# Designing a nanobody against a DNA-deoxyinosine glycosylase

The target is DNA-deoxyinosine glycosylase from Bacillota, a DNA repair enzyme, and the sequence may cover just one domain of it.

Target sequence: MNARHIKHPFPPVVDENCTILILGSVPSIKSVEQNFYYGHPQNRFWKVLSALYGEDFVSKDKEEKRKLLLAHHVALYDSVEECDILGSSDAHISNVIPADIEGIIKGTKISKIFCNGATSLKYFEKYHKNLTATLLPSTSPANASWTLDKLIESWKIILK

Starting nanobody (VHH): EVQLVESGGGLVQPGGSLRLSCAASGRTSSEIWMGWFRQAPGKGRELVASIIPRGDITYYPDSVEGRFTISRDNAKRMVYLQMNSLRAEDTAVYYCAALYLNDNGKFKKYWGQGTQVTVSS

A model of the two together, with the target as the first chain:
């Protein structure tokens, strides 16, 4: 199993009108390949947002997804800007450089931050002690006991 | 295919009430999300109410919260928007929309044709 270095390869989705920020931990291999968030076809993130906002995010390309997110005032990034990964999962990351979350939210209307999964929250809390985030159950296929319906029920708190 | 047909629009005085109805017909795939939008002249479409059938989760923007109520009758395949304490700024064409999840895991969104609501003395 080879270690690899990752530096977050694409910018945050954000504009001045965003009211919430959703953070993953690090981009997956599939997301890096597609140069956009939550690229693994079995990740439920886009299905969850589709159900919450009544938009078909799943069928959209990355530019259309960006436009829909911003139309709903939703910002995206990850908690980790740069790290070393052993293997294919975020269970074995080291040498972490945190994302500049304070810089992302500056000049926006973001008032709530949500972490998609425990690893995201772990690194958020480690490096951003003056900010608060709410943990959400991971949309990753690895979180198999959480069905789409259970995810929708828990993630509804992102709606104000 | 699913078709959505709105009804119940009209002219009403400020402070009045209207109830909009949206009738769904066609296939009965899993309904995931239903909502009402409005579009005033020269503006984009604005969501004014939504409901997620699982758990009857509702959402309203601040501009209408406390005045508008979305509800549904699953047996009749109807979605309703009760609009109370209407104001001139509520004047718009109101559209029903619904999002469905097909058996093959794909989403499909449907729109009604719209019904005009005019709030004027």

Numbering runs sequentially along each chain and follows no antibody scheme. All structures here are models, and all binding effects are predicted from them rather than measured.

The target site has two parts. One runs from helical Lys47 and Ser50 to Tyr53 into a loop carrying Gly54, Glu55, Asp56 and Val58. The other is a helical surface bearing Asp149, Ile152, Glu153, Lys156 and Leu159.

Each round mutates the incumbent, the best design so far, and is compared with it. Mutations always refer to the binder.

## Round 1: K109T

K109T is predicted to impair binding severely. The binder's Lys109, in CDR3, forms a salt bridge with the target's Glu55 and a hydrogen bond to the backbone of Gly54. Threonine is short and uncharged, so it probably supplies neither, and the variant cannot be placed reliably on the target.

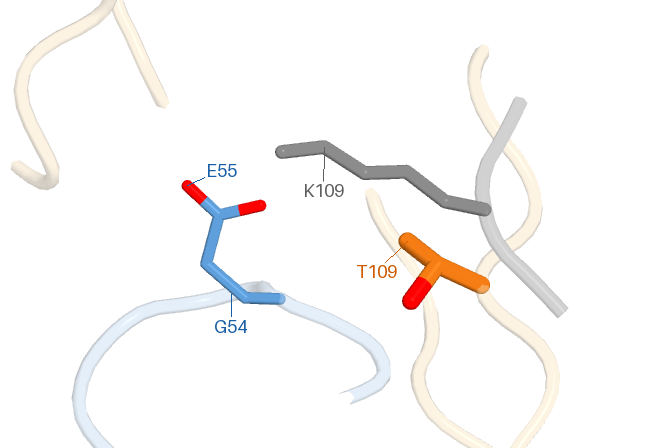
K109T near target Gly54 and Glu55, with the old side chain gray, the new one orange and target residues blue. Here and below, any dashes link polar atoms that lie close in one sampled model; some don't hold up in repeat predictions, and the text doesn't count them.

## Round 2: F107R+K109R

F107R+K109R ranks far worse. In CDR3, Phe107 lies against the target's Lys47, Ser50, Asp56 and Val58. The variant trades that ring for a flexible cation and also reshapes the charged group facing target Glu55. No dependable complex emerges, and this round cannot apportion the blame.

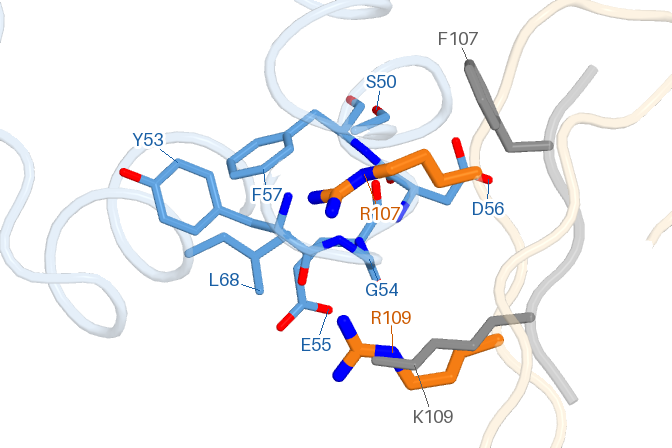
F107R+K109R laid onto the incumbent's pose, near target Ser50, Gly54, Glu55 and Asp56.

## Round 3: L99Q+L101F

A large drop in affinity is expected from L99Q+L101F. Within CDR3, Leu99 covers the target's Ser50, Gly54 and Glu55, while Leu101 only grazes target Leu148. The variant's placement is uncertain. Putting a polar amide at the more engaged position is a plausible cause, but the added ring could also matter.

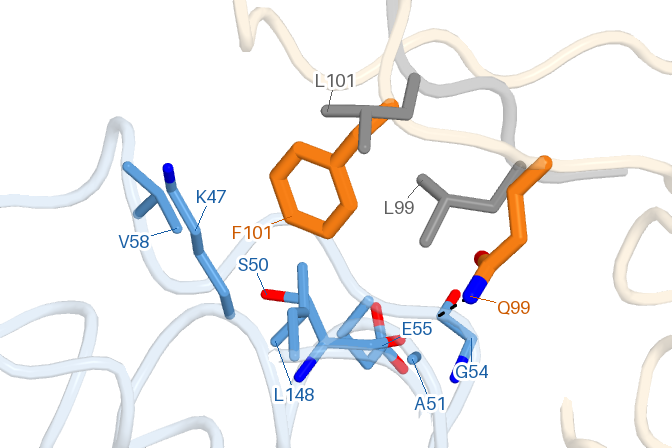
L99Q+L101F beside target Ser50, Gly54, Glu55 and Leu148.

## Round 4: W33H

W33H ranks much worse. The binder's Trp33, in CDR1, rests against the target's Tyr53 and Gly54. Glycine leaves its backbone accessible to a broad, flat ring. Histidine is smaller and more polar and probably covers this surface poorly, and the model finds no convincing fit.

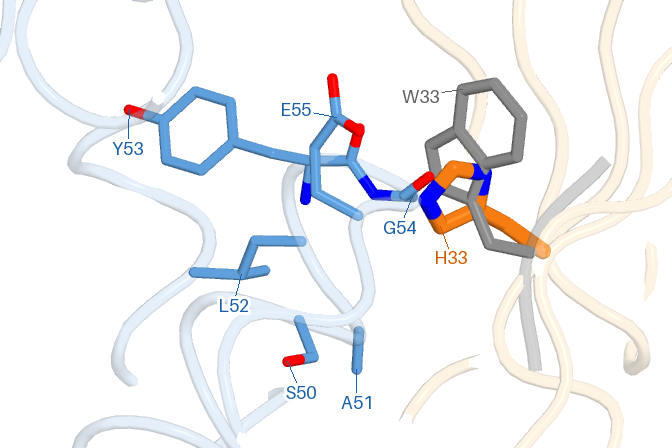
W33H laid onto the incumbent's pose, near target Tyr53 and Gly54.

## Round 5: R54S

Predicted binding falls sharply with R54S. The binder's Arg54, in CDR2, lies along the target's Asp149 and forms a salt bridge with it. Serine has neither the length nor the charge for this. The variant has no well-defined position on the target, suggesting that the ion pair helps anchor CDR2.

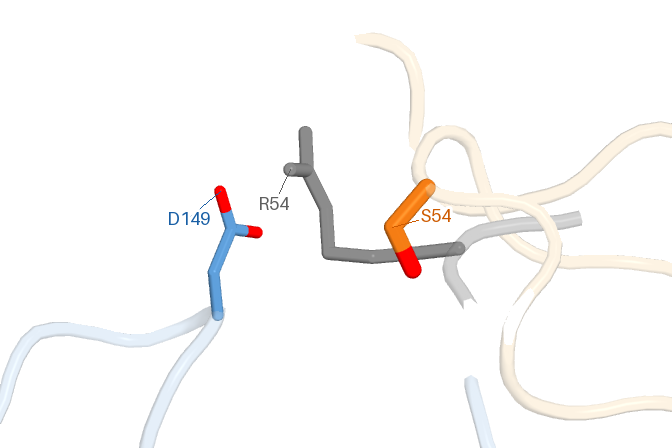
R54S opposite target Asp149.

## Round 6: K109R

K109R alone ranks far worse. Arginine keeps the positive charge, yet no trustworthy complex results. Together with the threonine result, this suggests that engaging the target's Gly54 backbone and Glu55 takes both the charge and the shape of lysine's compact tip. This mutation could by itself account for round 2.

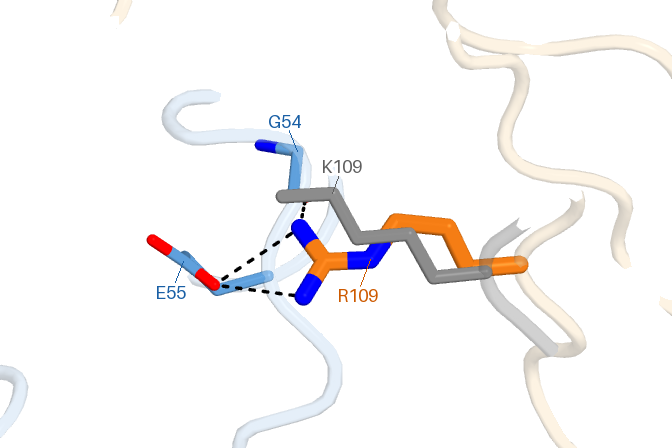
K109R next to target Gly54 and Glu55.

## Round 7: I52T+I57S

I52T+I57S is expected to reduce affinity greatly. In CDR2, the binder's Ile52 touches the target's Leu52, and Ile57 leans on target Lys156, whose long side chain offers hydrocarbon surface. Both replacements are smaller and polar, and the binding mode becomes uncertain. Lost hydrophobic contact is a likely reason, though the two effects cannot be separated.

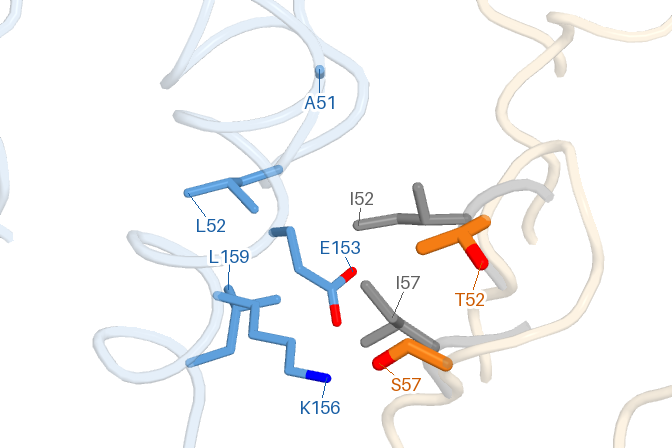
I52T+I57S laid onto the incumbent's pose, near target Leu52 and Lys156.

## Round 8: L99F

With L99F, the design ranks much worse. Phenylalanine keeps the position hydrophobic, but the variant fails to settle convincingly on the target. The space over target Ser50, Gly54 and Glu55 may suit leucine's shape too closely to accept a rigid ring.

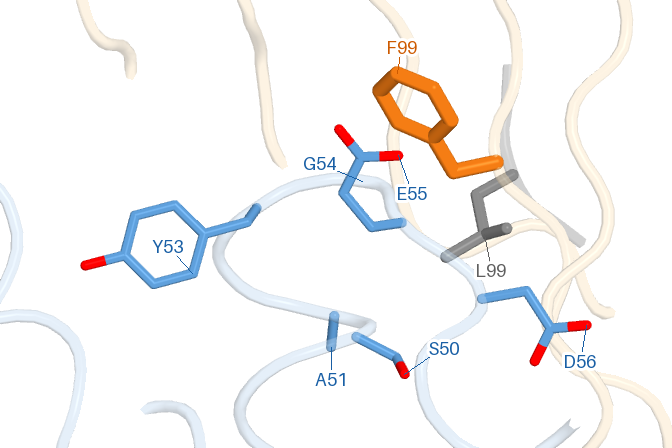
L99F laid onto the incumbent's pose, near target Ser50, Gly54 and Glu55.

## Round 9: I32M+W33R

I32M+W33R is predicted to impair binding heavily. In CDR1, Ile32 contacts the target's Ala51, beside Trp33 on target Tyr53 and Gly54. Both side chains become flexible, one also becomes charged, and no reliable arrangement is found. Losing the indole ring fits round 4, but methionine's share is unknown.

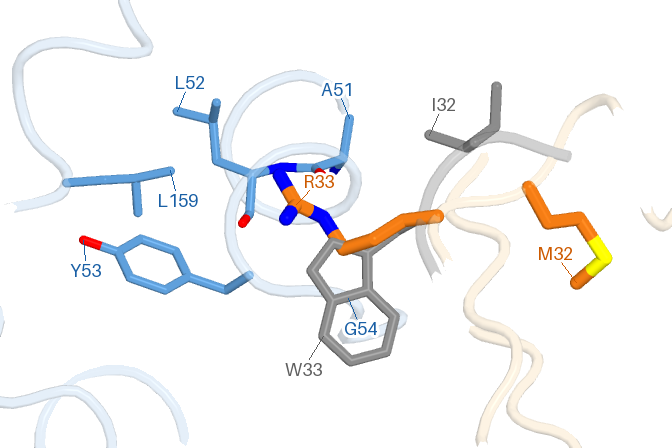
I32M+W33R laid onto the incumbent's pose, near target Ala51, Tyr53 and Gly54.

## Round 10: G55R

G55R is predicted to improve binding. The binder's Gly55, in CDR2, has no consistent contact with the target, whereas arginine reaches the target's Glu153 and forms a salt bridge. With Arg54 already facing target Asp149, the loop now offers a cation to each of these neighboring acids, which probably explains the gain. This variant becomes the incumbent.

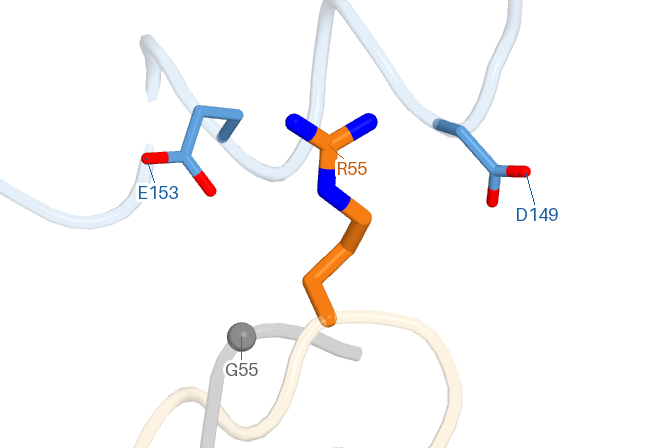
G55R beside target Asp149 and Glu153.

## Round 11: N104E+F107Y

N104E+F107Y ranks far better. Neither asparagine nor glutamate at CDR3 position 104 makes lasting contact with the target. Tyr107 keeps the ring against target Ser50, Asp56 and Val58 but no longer touches Lys47, and the binder's Ile57 gains contact with target Glu153.

A hydroxyl may suit this partly polar patch, but the contacts do not clearly explain so large a gain, and neither mutation can take sole credit. Both join G55R in the new incumbent.

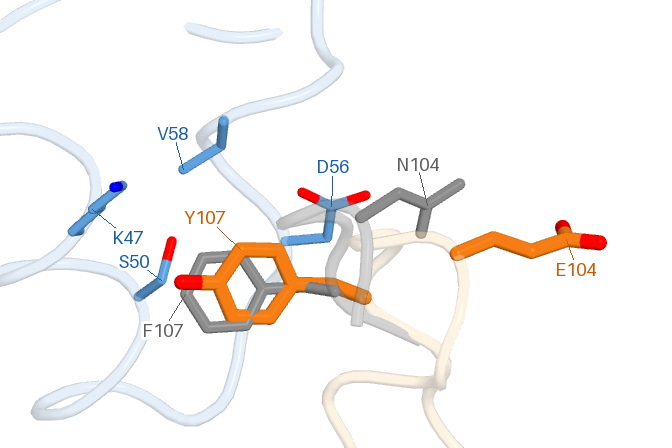
N104E+F107Y, with target Lys47, Ser50, Asp56 and Val58.

## Round 12: R55K+L99N

R55K+L99N is expected to reduce affinity drastically. In the incumbent, Arg55 lies against the target's Asp149 as well as pairing with Glu153, and Leu99 covers target Gly54 and Glu55. Lysine keeps the charge with less reach, while asparagine makes position 99 polar. The variant cannot be placed with confidence. Earlier results cast suspicion on losing leucine, but lysine is not cleared.

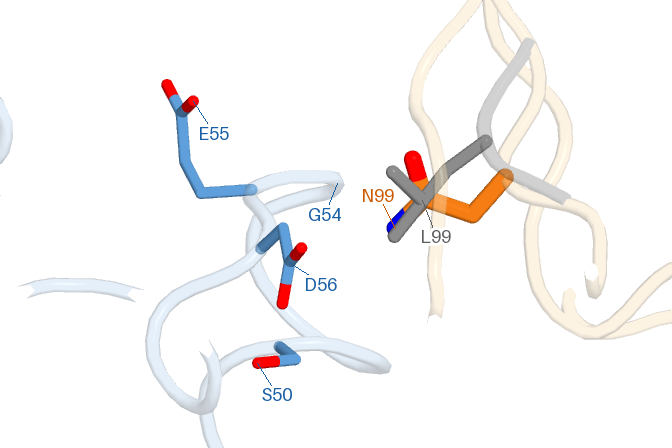
L99N near target Ser50, Gly54, Glu55 and Asp56.

## Round 13: R54T+Y59V

The pair R54T+Y59V ranks far worse. Threonine cannot reproduce the salt bridge from Arg54 to the target's Asp149. Valine shortens Tyr59, a CDR2 residue that rests on target Leu159 in the incumbent. The modelled complex is unreliable. Given round 5, losing the arginine could be enough, so the value of Tyr59 stays open.

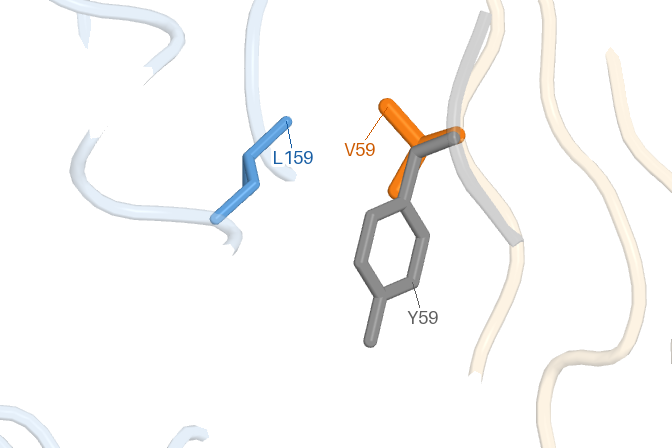
Y59V laid onto the incumbent's pose, near target Leu159.

## Round 14: R54F+Y107S

Predicted affinity drops steeply with R54F+Y107S. Phe54 lies against the target's Asp149 and Glu153 but cannot form a salt bridge. Ser107 hydrogen-bonds to target Asp56, giving up the ring's contact with Ser50 and Val58.

Other binder residues adjust. Trp33 gains target Ala51, Leu99 exchanges target Glu55 for Ser50 and Asp56, and Arg55 loses target Asp149. The new contacts apparently do not make up for the lost charge and ring, whose separate costs are unresolved.

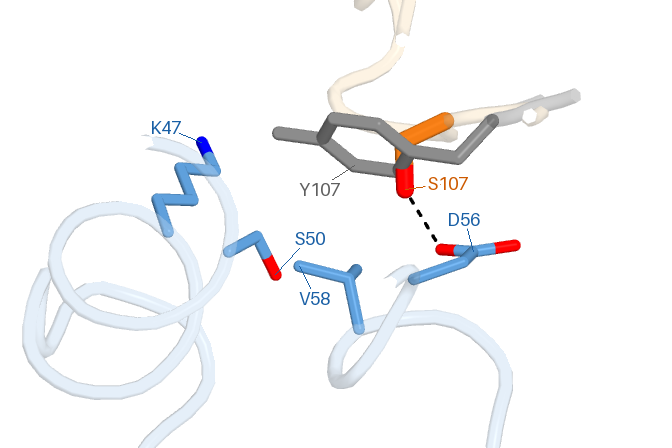
Y107S near target Lys47, Ser50, Asp56 and Val58.

## Round 15: Y107G

Y107G ranks much worse. The ring's packing against the target's Ser50, Asp56 and Val58 gives way to a backbone hydrogen bond with Asp56.

The effects spread across the binder. Trp33 hydrogen-bonds to the backbone of target Ala51, and the backbone of Thr58 to target Lys156. Ile32 loses target Ala51, Ile52 moves from target Leu52 to Ala51, and Arg55 loses its salt bridge to target Glu153. This single mutation suggests that the ring helps hold the whole nanobody in register.

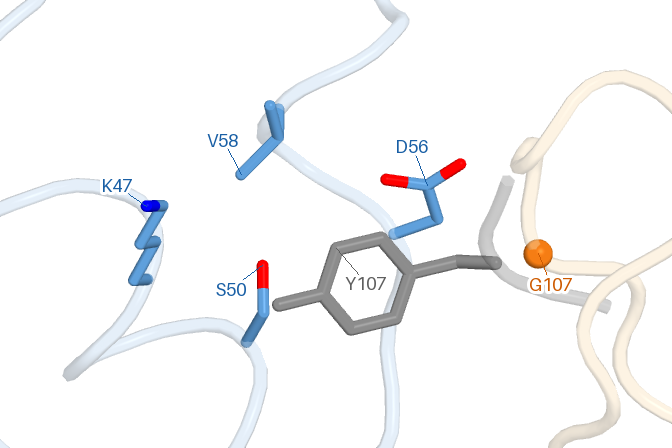
Y107G near target Lys47, Ser50, Asp56 and Val58.

## Round 16: I32Y+R54M

I32Y+R54M is predicted to impair binding badly. Tyrosine adds bulk where Ile32 meets the target's Ala51. Methionine retains much of the length of Arg54 but lacks the charge to pair with target Asp149. No credible complex forms in the model. The result matches the other replacements of Arg54, although crowding by tyrosine may contribute.

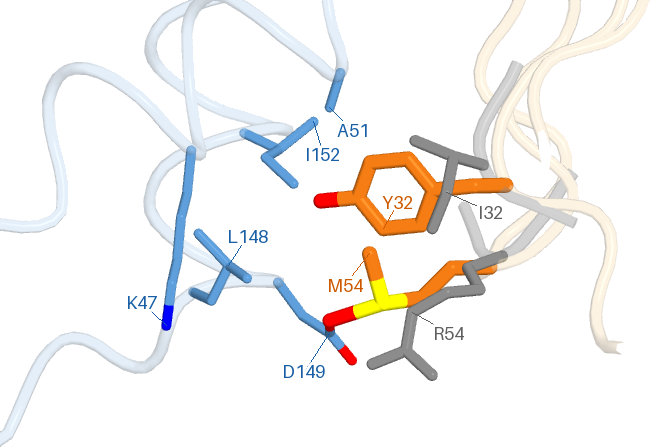
I32Y+R54M, with target Ala51 and Asp149 among the surrounding residues.

## Round 17: L99V

L99V is expected to reduce affinity substantially, and the variant's position on the target is uncertain. Valine is hydrophobic but shorter and branched nearer the backbone, so it may fall short of target Gly54 and Glu55. Since the larger phenylalanine also fares poorly, a close fit to leucine's shape is the simplest reading.

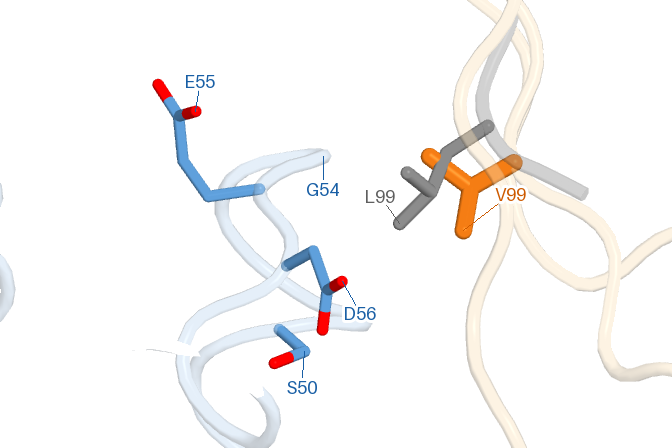
L99V near target Ser50, Gly54, Glu55 and Asp56.

## The final design and what the target wants

The best design comes from round 11 and carries G55R+N104E+F107Y. It ranks far better than the start, and its interface is predicted with confidence.

Final sequence: EVQLVESGGGLVQPGGSLRLSCAASGRTSSEIWMGWFRQAPGKGRELVASIIPRRDITYYPDSVEGRFTISRDNAKRMVYLQMNSLRAEDTAVYYCAALYLNDEGKYKKYWGQGTQVTVSS

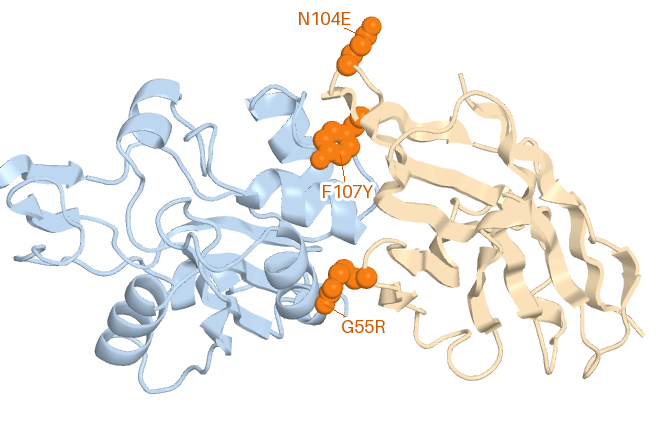
The final complex, with the target pale blue, the binder pale orange and side chains that differ from the start as orange spheres.

Along the target's helical acids, the predictions favor positive charge from CDR2, with Arg54 facing Asp149 and Arg55 facing Glu153. The binder's Ile57 lies against target Ile152, Glu153 and Lys156, Tyr59 against target Leu159, Ile52 against target Leu52, and Ile32 against target Ala51. These hydrophobic contacts look worth keeping, though none was tested alone.

Around the target's loop, the predictions favor specific shapes: Trp33 over target Tyr53 and Gly54, Leu99 over target Gly54 and Glu55, and Lys109 engaging that same backbone and acid. Position 107 appears to need an aromatic ring against target Ser50, Asp56 and Val58, and the best-ranked version is tyrosine, accompanied by Glu104.

The predictions argue against neutralizing binder position 54, shrinking the rings at 33 or 107, and trading broad packing for a hydrogen bond. They also warn against assuming that similar residues are interchangeable, since arginine for Lys109 and valine for Leu99 each carry a large predicted cost.